# Editing an antibody Fv against a Bacillales sporulation protein

The target is a sporulation protein from Bacillales, or possibly one domain of it.

Target sequence: MDRTLGYLREILSNYTDQYPAAQKIYLKIKDGQLRSEEELINELTGKEASFLNHILPQEIKHAKEASDTERVTQLSEVYELILM

Starting Fv, with each chain numbered sequentially: VH: EVQLQESGPSLVKPSQTLSLTCSVTGDSITSNSWSWIRKFPGNKLEYMGYIHLNGDTYYHPSLKSRISITRDTSKNQYYLQLNSVTTEDTATYYCARGMLEYWGQGTSVTVSS VL: DIVLTQSPATLSVTPGDSVSLSCRASQSENMLVHWYQQKSHESPRLLIKYYDILESGIPSRFSGSGSGTDFTLSINSVETEDFGMYFCQQRSFYILTFGGGTKLEIK

Backbone model:
Amino acid sequence: MDRTLGYLREILSNYTDQYPAAQKIYLKIKDGQLRSEEELINELTGKEASFLNHILPQEIKHAKEASDTERVTQLSEVYELILM
Amino acid sequence: EVQLQESGPSLVKPSQTLSLTCSVTGDSITSNSWSWIRKFPGNKLEYMGYIHLNGDTYYHPSLKSRISITRDTSKNQYYLQLNSVTTEDTATYYCARGMLEYWGQGTSVTVSS
Amino acid sequence: DIVLTQSPATLSVTPGDSVSLSCRASQSENMLVHWYQQKSHESPRLLIKYYDILESGIPSRFSGSGSGTDFTLSINSVETEDFGMYFCQQRSFYILTFGGGTKLEIK
């Protein structure tokens, strides 16, 4: 699995019970033949992109507070590409 | 190394369309998002909009009626069109990649009769 | 919508001084601010991303901090090549906005 997609899947697992968009994105990563975050971004619906735009700033902040620099880097790569 | 270069006219008359080209080397334009930014006299920056790696476009609301951003993936170029320009559109125009970590050198455009 | 207010508008210093530039956002929800330098006749250069992460190749005398609506760019011991314009920038979904800028000039 692509490293960036692995980090994204991990944070999404915290949202799948309450947010249908999180479940859909999670399944695209889990079940898909995706090689990169770029391929995922090309498959997102508008609602899925909007969901990621909402949660990623918070998740990046959480990773910074935990001093998890690798997670900050990997989530930031997704956030930079998701521009809606 | 990623490089961006703006090209186009330096003088445009009011009510005409401003058309600019950004030529990209060192990266594929389908692998990121690409932006247009302008700097007005007085050093004020305005983000104009971008074309997403999937081909969708997003524009600043104040420009939405006049702006068009397109790309030609075979030439690795993307374009700005700004319709119905006025003297208030006089600025230096920049192209830039996604997170705005790479910028072109800028091209000065004057709108004058 | 979101307004970034930079202060001061102009900051006059002597090389060797340490300085802080302020950027205040009109809204507070998990704001991620970035900082750019633009020297005379040059394009803007990214210095700091995500309010405190130094971009590769940027000297360590630059640092960033902030939370909520208040963000700071600090330069420890200003060098002569640091004079120019400094802009903060933020993103809200697809809309990116810049602050009005701070001019750092020699005293």

All structures and binding effects described here are computed predictions, not experimental measurements.

Trial 1. Light-chain Tyr50Arg, in CDR-L2, is predicted to destabilize the complex severely relative to the starting design. The tyrosine lies against target Ile60, Ser76, Tyr79 and Glu80 and hydrogen-bonds to Glu80, while its backbone hydrogen-bonds to target Lys64. With arginine, the binder cannot be placed reliably. Arginine might in principle pair with Glu80, but its flexible, charged chain is probably a poor substitute for a flat ring on this partly nonpolar surface. Tyr50 stays.

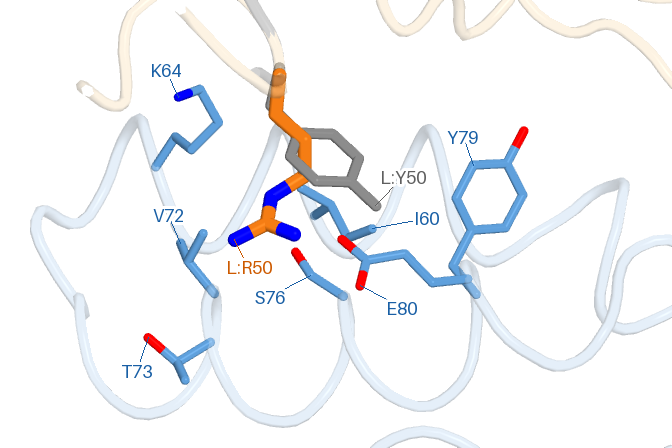
Light-chain Tyr50Arg, laid onto the earlier design's pose near target Ile60, Lys64, Ser76, Tyr79 and Glu80, with the old side chain gray, the new one orange and target residues blue. Here and below, any dashes link polar atoms that lie close in one sampled model; a bond that most other predictions lack is treated as absent in the text.

Trial 2. Light-chain Tyr51Asp, also in CDR-L2, is predicted to stabilize the complex. The tyrosine simply rests against target Lys64, whereas the aspartate forms salt bridges with Lys61 and Lys64. Nearby, the light-chain Met31 backbone and Leu32 side chain also gain contact with Lys61. At target Leu83, heavy-chain Asp56 comes into contact, while heavy-chain Tyr50 loses its hydrogen bond and light-chain Arg91 its packing. A negative charge facing the lysines is the likeliest source of the gain. This variant becomes the best design so far.

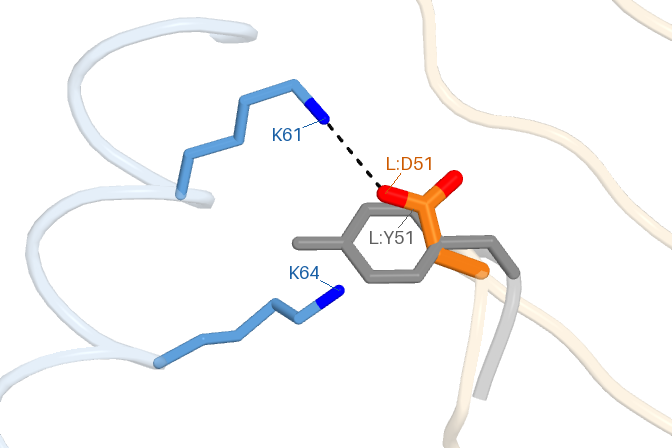
Light-chain Tyr51Asp with target Lys61 and Lys64.

Trial 3. The light-chain pair Asp51Pro/Leu96Asn is predicted to be highly damaging. In the best design so far, Asp51 pairs with target Lys61 and Lys64, and Leu96 in CDR-L3 touches target Met84. The variant yields no dependable model of the complex. Proline removes the charge and restricts the loop backbone, while asparagine puts a polar amide where a hydrocarbon met methionine. Either could be responsible, and neither is kept.

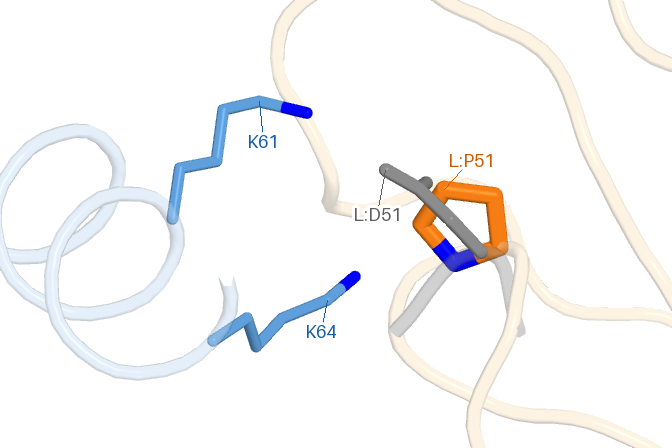
Light-chain Asp51Pro, laid onto the earlier design's pose, with target Lys61 and Lys64.

Trial 4. Heavy-chain Asn32Leu, in CDR-H1, is predicted to destabilize the complex. The asparagine only grazes target Leu81, and the leucine makes a fuller contact with it, but heavy-chain Leu53 loses its own contact with Leu81. Around target Leu83, heavy-chain Asp56 drops away, while heavy-chain Tyr50 and light-chain Arg91 recover their earlier interactions. These exchanges do not clearly explain the result, though they show that a new hydrophobic contact need not be a net gain. Asn32 is retained.

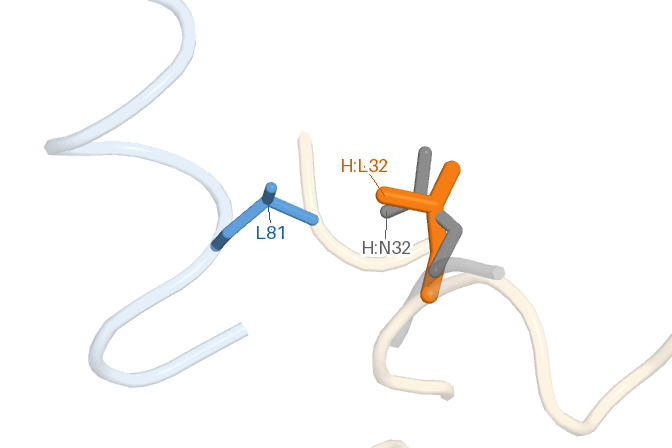
Heavy-chain Asn32Leu with target Leu81.

Trial 5. Heavy-chain Met99Ala/light-chain Leu32Phe is predicted to be advantageous. In CDR-H3, the small alanine still touches target Glu80, as the methionine did. In CDR-L1, phenylalanine keeps the leucine's contacts with target Pro57, Ile60 and Lys61 and extends to Tyr79. Elsewhere, light-chain Tyr50 loses contact with Ile60, light-chain Asp51 loses its salt bridge to Lys61, and heavy-chain Leu53 leaves Leu81. A broad ring plausibly suits the nonpolar patch between Pro57 and Tyr79, but neither edit is tested alone, so the credit cannot be assigned. Both enter the best design so far.

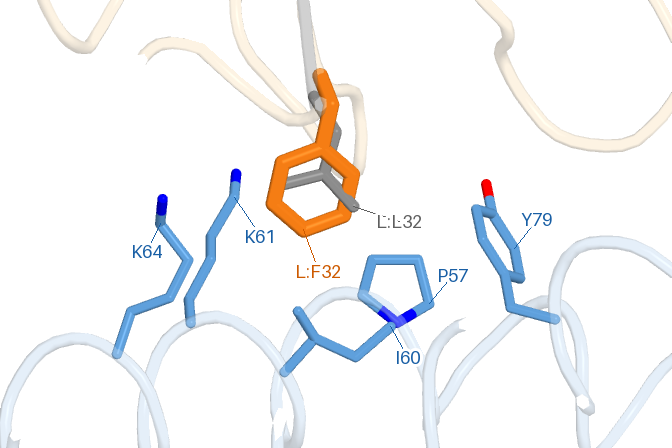
Light-chain Leu32Phe with target Pro57, Ile60, Lys61, Lys64 and Tyr79.

Trial 6. Light-chain Arg91Ile, in CDR-L3, is predicted to destabilize the complex greatly. The arginine hydrogen-bonds to target Asn53 and to the backbone of Tyr79, and it also lies along Tyr79. With isoleucine, the position of the binder becomes uncertain. A short, branched hydrocarbon has neither arginine's reach nor its hydrogen-bond donors, so the site appears to need more than nonpolar bulk. The arginine remains.

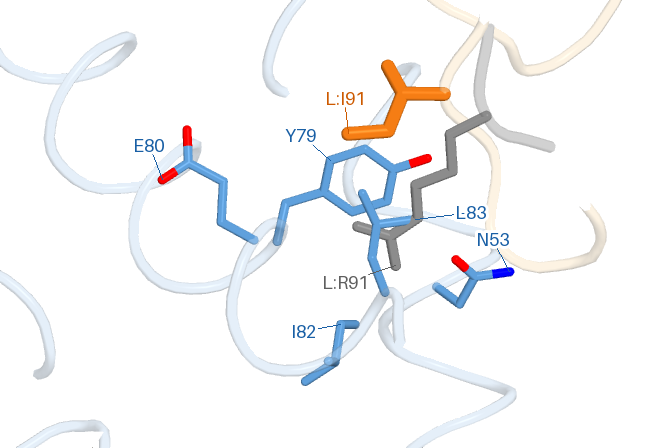
Light-chain Arg91Ile with target Asn53, Tyr79, Glu80, Ile82 and Leu83.

Trial 7. For light-chain Asp52Trp, in CDR-L2, the prediction is severe damage to binding. Asp52 forms a salt bridge with target Lys64, and the tryptophan variant has no well-defined binding mode. The edit removes a negative charge and adds a large ring at the same time, so this trial alone cannot distinguish lost attraction from crowding. It is discarded.

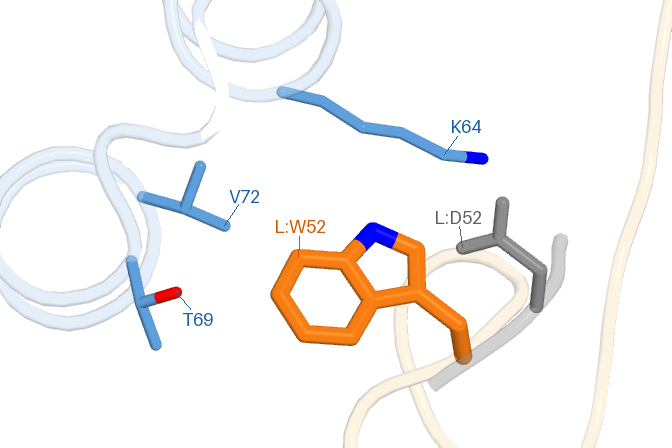
Light-chain Asp52Trp with target Lys64, Thr69 and Val72.

Trial 8. Heavy-chain Leu53Thr, in CDR-H2, is predicted to be damaging. The leucine lies against target Glu38 and Ile41, and the threonine gives up that packing for a hydrogen bond to Asn42. A surface hydrogen bond competes with water and may repay little of what is lost when a hydrophobic residue such as Ile41 is uncovered. Leu53 is kept.

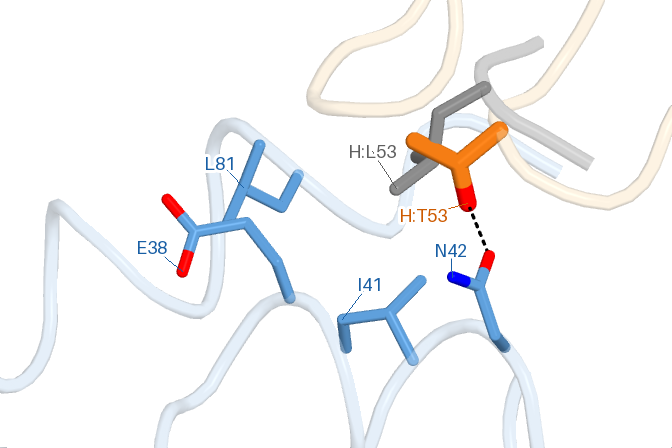
Heavy-chain Leu53Thr with target Glu38, Ile41, Asn42 and Leu81.

Trial 9. With light-chain Asn30Asp, in CDR-L1, the complex is predicted to be less stable. The asparagine hydrogen-bonds to the backbone of target His54 and touches Pro57. The aspartate instead hydrogen-bonds to Gln58 and forms a salt bridge with Lys61. Aspartate cannot donate a side-chain hydrogen bond to a backbone carbonyl, and its new partners may not make up for leaving His54 and Pro57. An added salt bridge is thus no guarantee of improvement, and Asn30 stays.

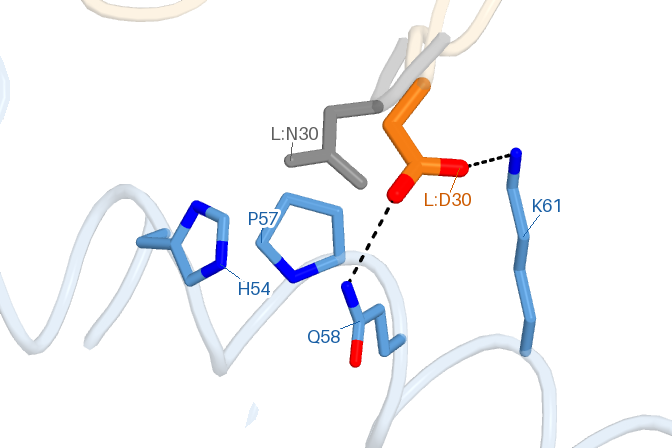
Light-chain Asn30Asp with target His54, Pro57, Gln58 and Lys61.

Trial 10. Heavy-chain Tyr50Met/light-chain Asp52Gly is predicted to destabilize the complex sharply. Heavy-chain Tyr50, in CDR-H2, at this stage hydrogen-bonds to the backbone of target Leu83 and rests against Leu83 and Met84, while light-chain Asp52 pairs with Lys64. No trustworthy arrangement emerges for the variant. Methionine lacks the hydroxyl donor, and glycine removes the charge and loosens its loop. The tryptophan result makes position 52 a suspect, but the effects cannot be separated. Both edits are dropped.

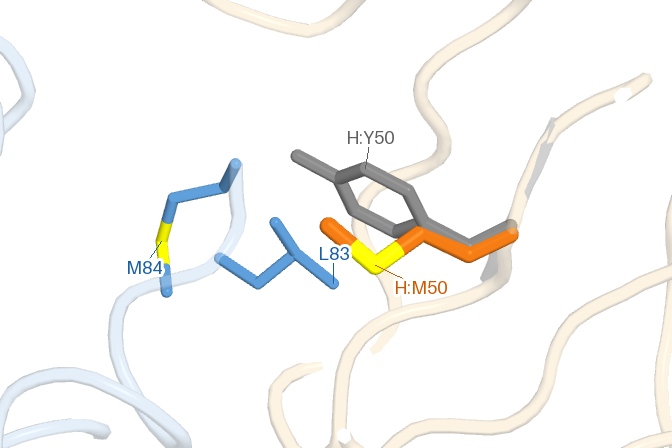
Heavy-chain Tyr50Met, laid onto the earlier design's pose, with target Leu83 and Met84.

Trial 11. Light-chain Asp52Gln is predicted to be very damaging. Glutamine is polar and only a little longer than aspartate, but it cannot form the salt bridge to target Lys64, and the binder again fails to settle in a reliable position. Large, small and polar replacements have now all accompanied a large loss. The missing negative charge is the simplest explanation they share. Asp52 is retained.

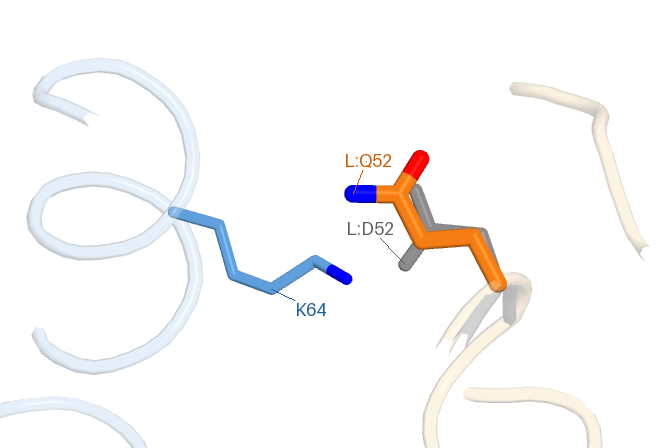
Light-chain Asp52Gln, laid onto the earlier design's pose, with target Lys64.

Trial 12. A large destabilization is predicted for light-chain Tyr50Val/Phe93Trp. Valine preserves the backbone hydrogen bond to target Lys64 but loses the tyrosine's packing against Ser76, Tyr79 and Glu80, along with its hydrogen bond to Glu80. In CDR-L3, Phe93 touches target Asn53 and His54, whereas tryptophan touches Ser50 and Asn53. Removal of the tyrosine is the more obvious cause and agrees with trial 1, although the tryptophan may contribute. Neither edit is carried forward.

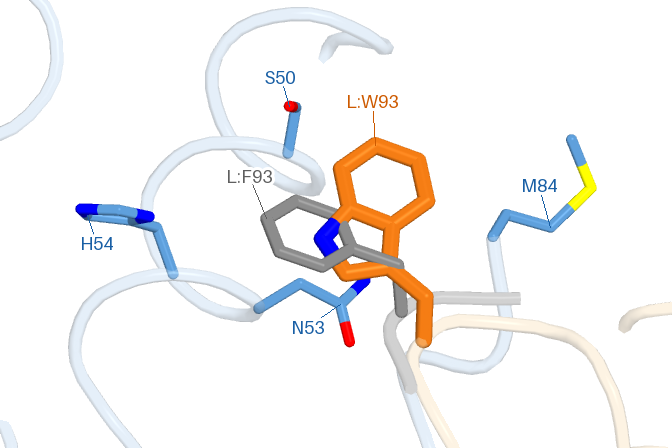
Light-chain Phe93Trp with target Ser50, Asn53, His54 and Met84.

Trial 13. Heavy-chain Tyr50Arg is predicted to stabilize the complex. Like the tyrosine, the arginine hydrogen-bonds to the backbone of target Leu83 and lies against that residue, though it no longer touches Met84. Light-chain Tyr94 gains a contact with target Asn53. The contacts change too little to explain the gain fully. One possibility is that a positively charged donor suits the exposed backbone oxygens at the end of the target chain. The edit joins the best design so far.

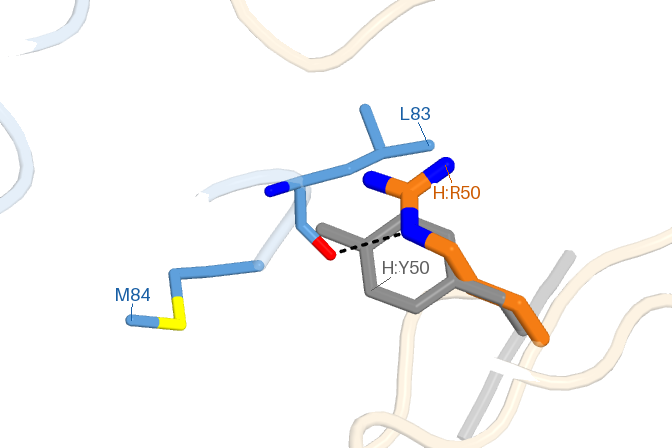
Heavy-chain Tyr50Arg with target Leu83 and Met84.

Trial 14. Light-chain Phe93Pro is predicted to do substantial damage. In the current model, the phenylalanine spans target Ser50, Asn53 and His54, and proline reaches only Asn53. Neighboring light-chain Tyr94 also loses Asn53, while heavy-chain Arg50 picks up Met84. Proline probably covers too little of this helical surface and may also distort CDR-L3. Phe93 remains in place.

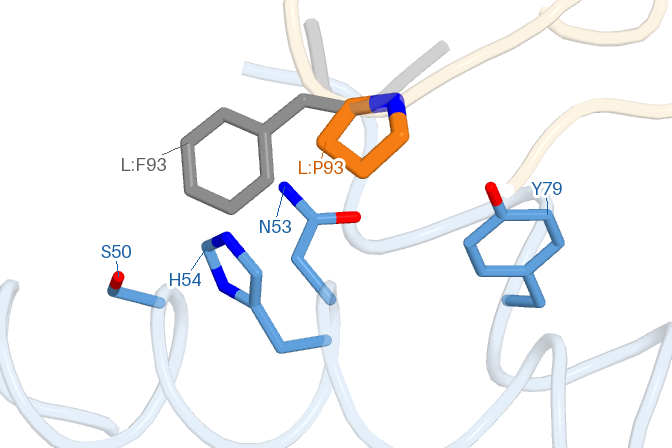
Light-chain Phe93Pro with target Ser50, Asn53, His54 and Tyr79.

Trial 15. Light-chain Leu96Lys is predicted to destabilize the complex markedly. The leucine now contacts target Leu83, and with lysine the binder has no convincing placement. Position 96 is typically near the junction of the heavy and light chains, where a charge would be costly to bury. This result and the asparagine variant of trial 3 are both consistent with a need for a nonpolar side chain, though only the lysine is tested alone. Leu96 is kept.

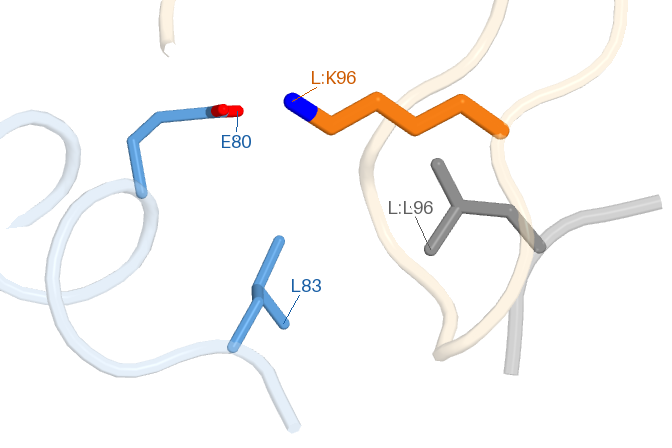
Light-chain Leu96Lys with target Glu80 and Leu83.

Trial 16. The prediction for light-chain Asn30Leu is a less stable complex. The asparagine touches target Pro57 in the best design so far, but the leucine makes no persistent contact with the target, and light-chain Tyr94 loses its contact with Leu83. Both aspartate and leucine give up Pro57, which suggests that a small, neutral amide fits this edge of the interface better than either a charge or a hydrocarbon. The edit is not adopted.

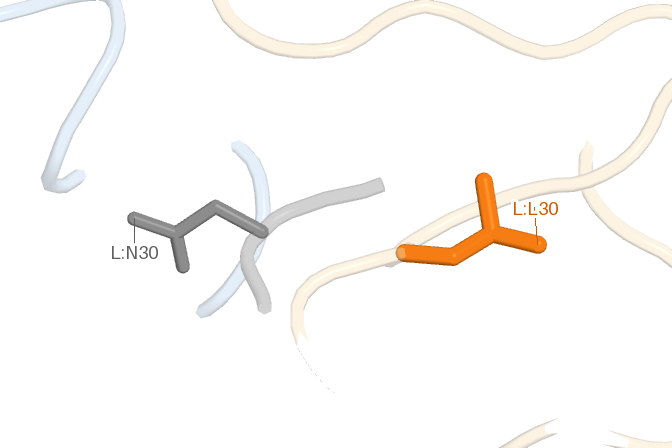
Light-chain Asn30Leu, with the old binder laid onto the new pose and no target residue close enough to be drawn.

Trial 17. Light-chain Asp52Lys/Tyr94Leu is predicted to be severely damaging. Asp52 pairs with target Lys64, and Tyr94 in CDR-L3 lies against Asn53, Leu83 and Met84. The modelled complex is unreliable once both are replaced. Lysine sets a positive charge opposite Lys64, and leucine offers less surface than tyrosine. Given the other results at position 52, the charge reversal could account for the whole loss, so little can be concluded about position 94. Both original residues stay.

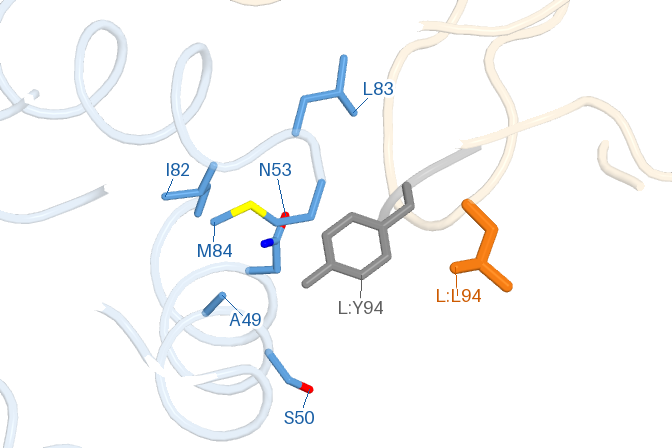
Light-chain Tyr94Leu, laid onto the earlier design's pose, with target Ala49, Ser50, Asn53, Ile82, Leu83 and Met84.

Trial 18. Heavy-chain Ser33Asn, in CDR-H1, is predicted to be tolerated, leaving stability about the same. The serine has only a glancing contact with target Leu83, and the asparagine forms a hydrogen bond to the backbone of Glu80. That bond may do no more than replace bonds to water. With no clear gain, Ser33 is retained.

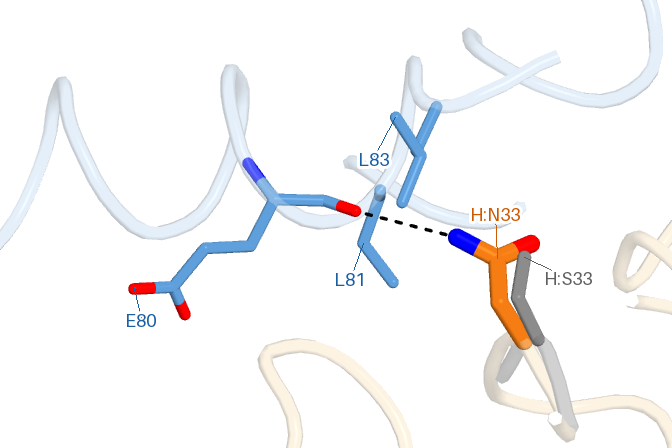
Heavy-chain Ser33Asn with target Glu80, Leu81 and Leu83.

The best design overall is that of trial 13, which carries heavy-chain Tyr50Arg/Met99Ala and light-chain Leu32Phe/Tyr51Asp. It is predicted to form a much more stable complex than the starting design, and its interface is modelled with confidence.

Final sequence: VH: EVQLQESGPSLVKPSQTLSLTCSVTGDSITSNSWSWIRKFPGNKLEYMGRIHLNGDTYYHPSLKSRISITRDTSKNQYYLQLNSVTTEDTATYYCARGALEYWGQGTSVTVSS VL: DIVLTQSPATLSVTPGDSVSLSCRASQSENMFVHWYQQKSHESPRLLIKYDDILESGIPSRFSGSGSGTDFTLSINSVETEDFGMYFCQQRSFYILTFGGGTKLEIK

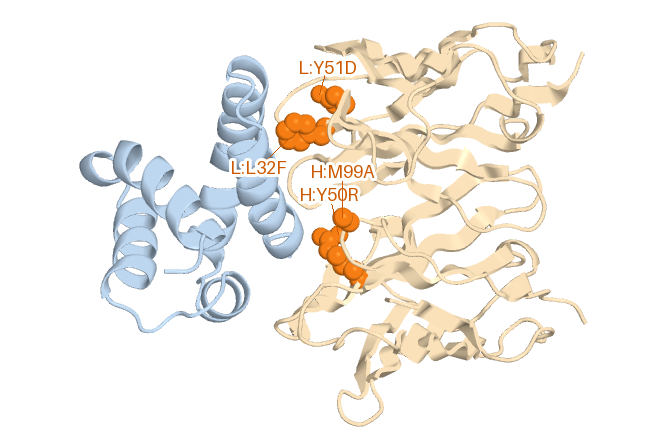
The final complex, with the target pale blue, the binder pale orange and the side chains that differ from the start shown as orange spheres.

Against this target, the predictions favor negative charge facing Lys64, supplied above all by light-chain Asp52. Aspartate is also preferred to tyrosine at light-chain 51, although its salt bridges do not persist in the final model. The surface running from target Pro57 and Ile60 to Tyr79 and Glu80 appears to suit aromatic rings: light-chain Tyr50, which also hydrogen-bonds to Glu80, and Phe32, whose benefit is seen only together with heavy-chain Ala99. Light-chain Phe93 similarly covers target Ser50, Asn53 and His54, and light-chain Arg91 provides a long hydrogen-bond donor for Asn53 and Tyr79.

At the end of the target chain, the favored design offers hydrogen bonds to the backbone, from heavy-chain Arg50 to Leu83 and from heavy-chain His52 to Leu81. It surrounds the Leu83 side chain with light-chain Tyr94 and the nonpolar Leu96. Toward the edges, heavy-chain Leu53 suits target Ile41, and light-chain Asn30 suits Pro57.

The predictions argue against neutralizing or reversing the charge at light-chain 52, removing the rings at light-chain 50 and 93, replacing light-chain Arg91 with a short hydrocarbon, or putting a positive charge at light-chain 96. They also give no support to trading established packing for a new hydrogen bond or salt bridge at the rim of the interface.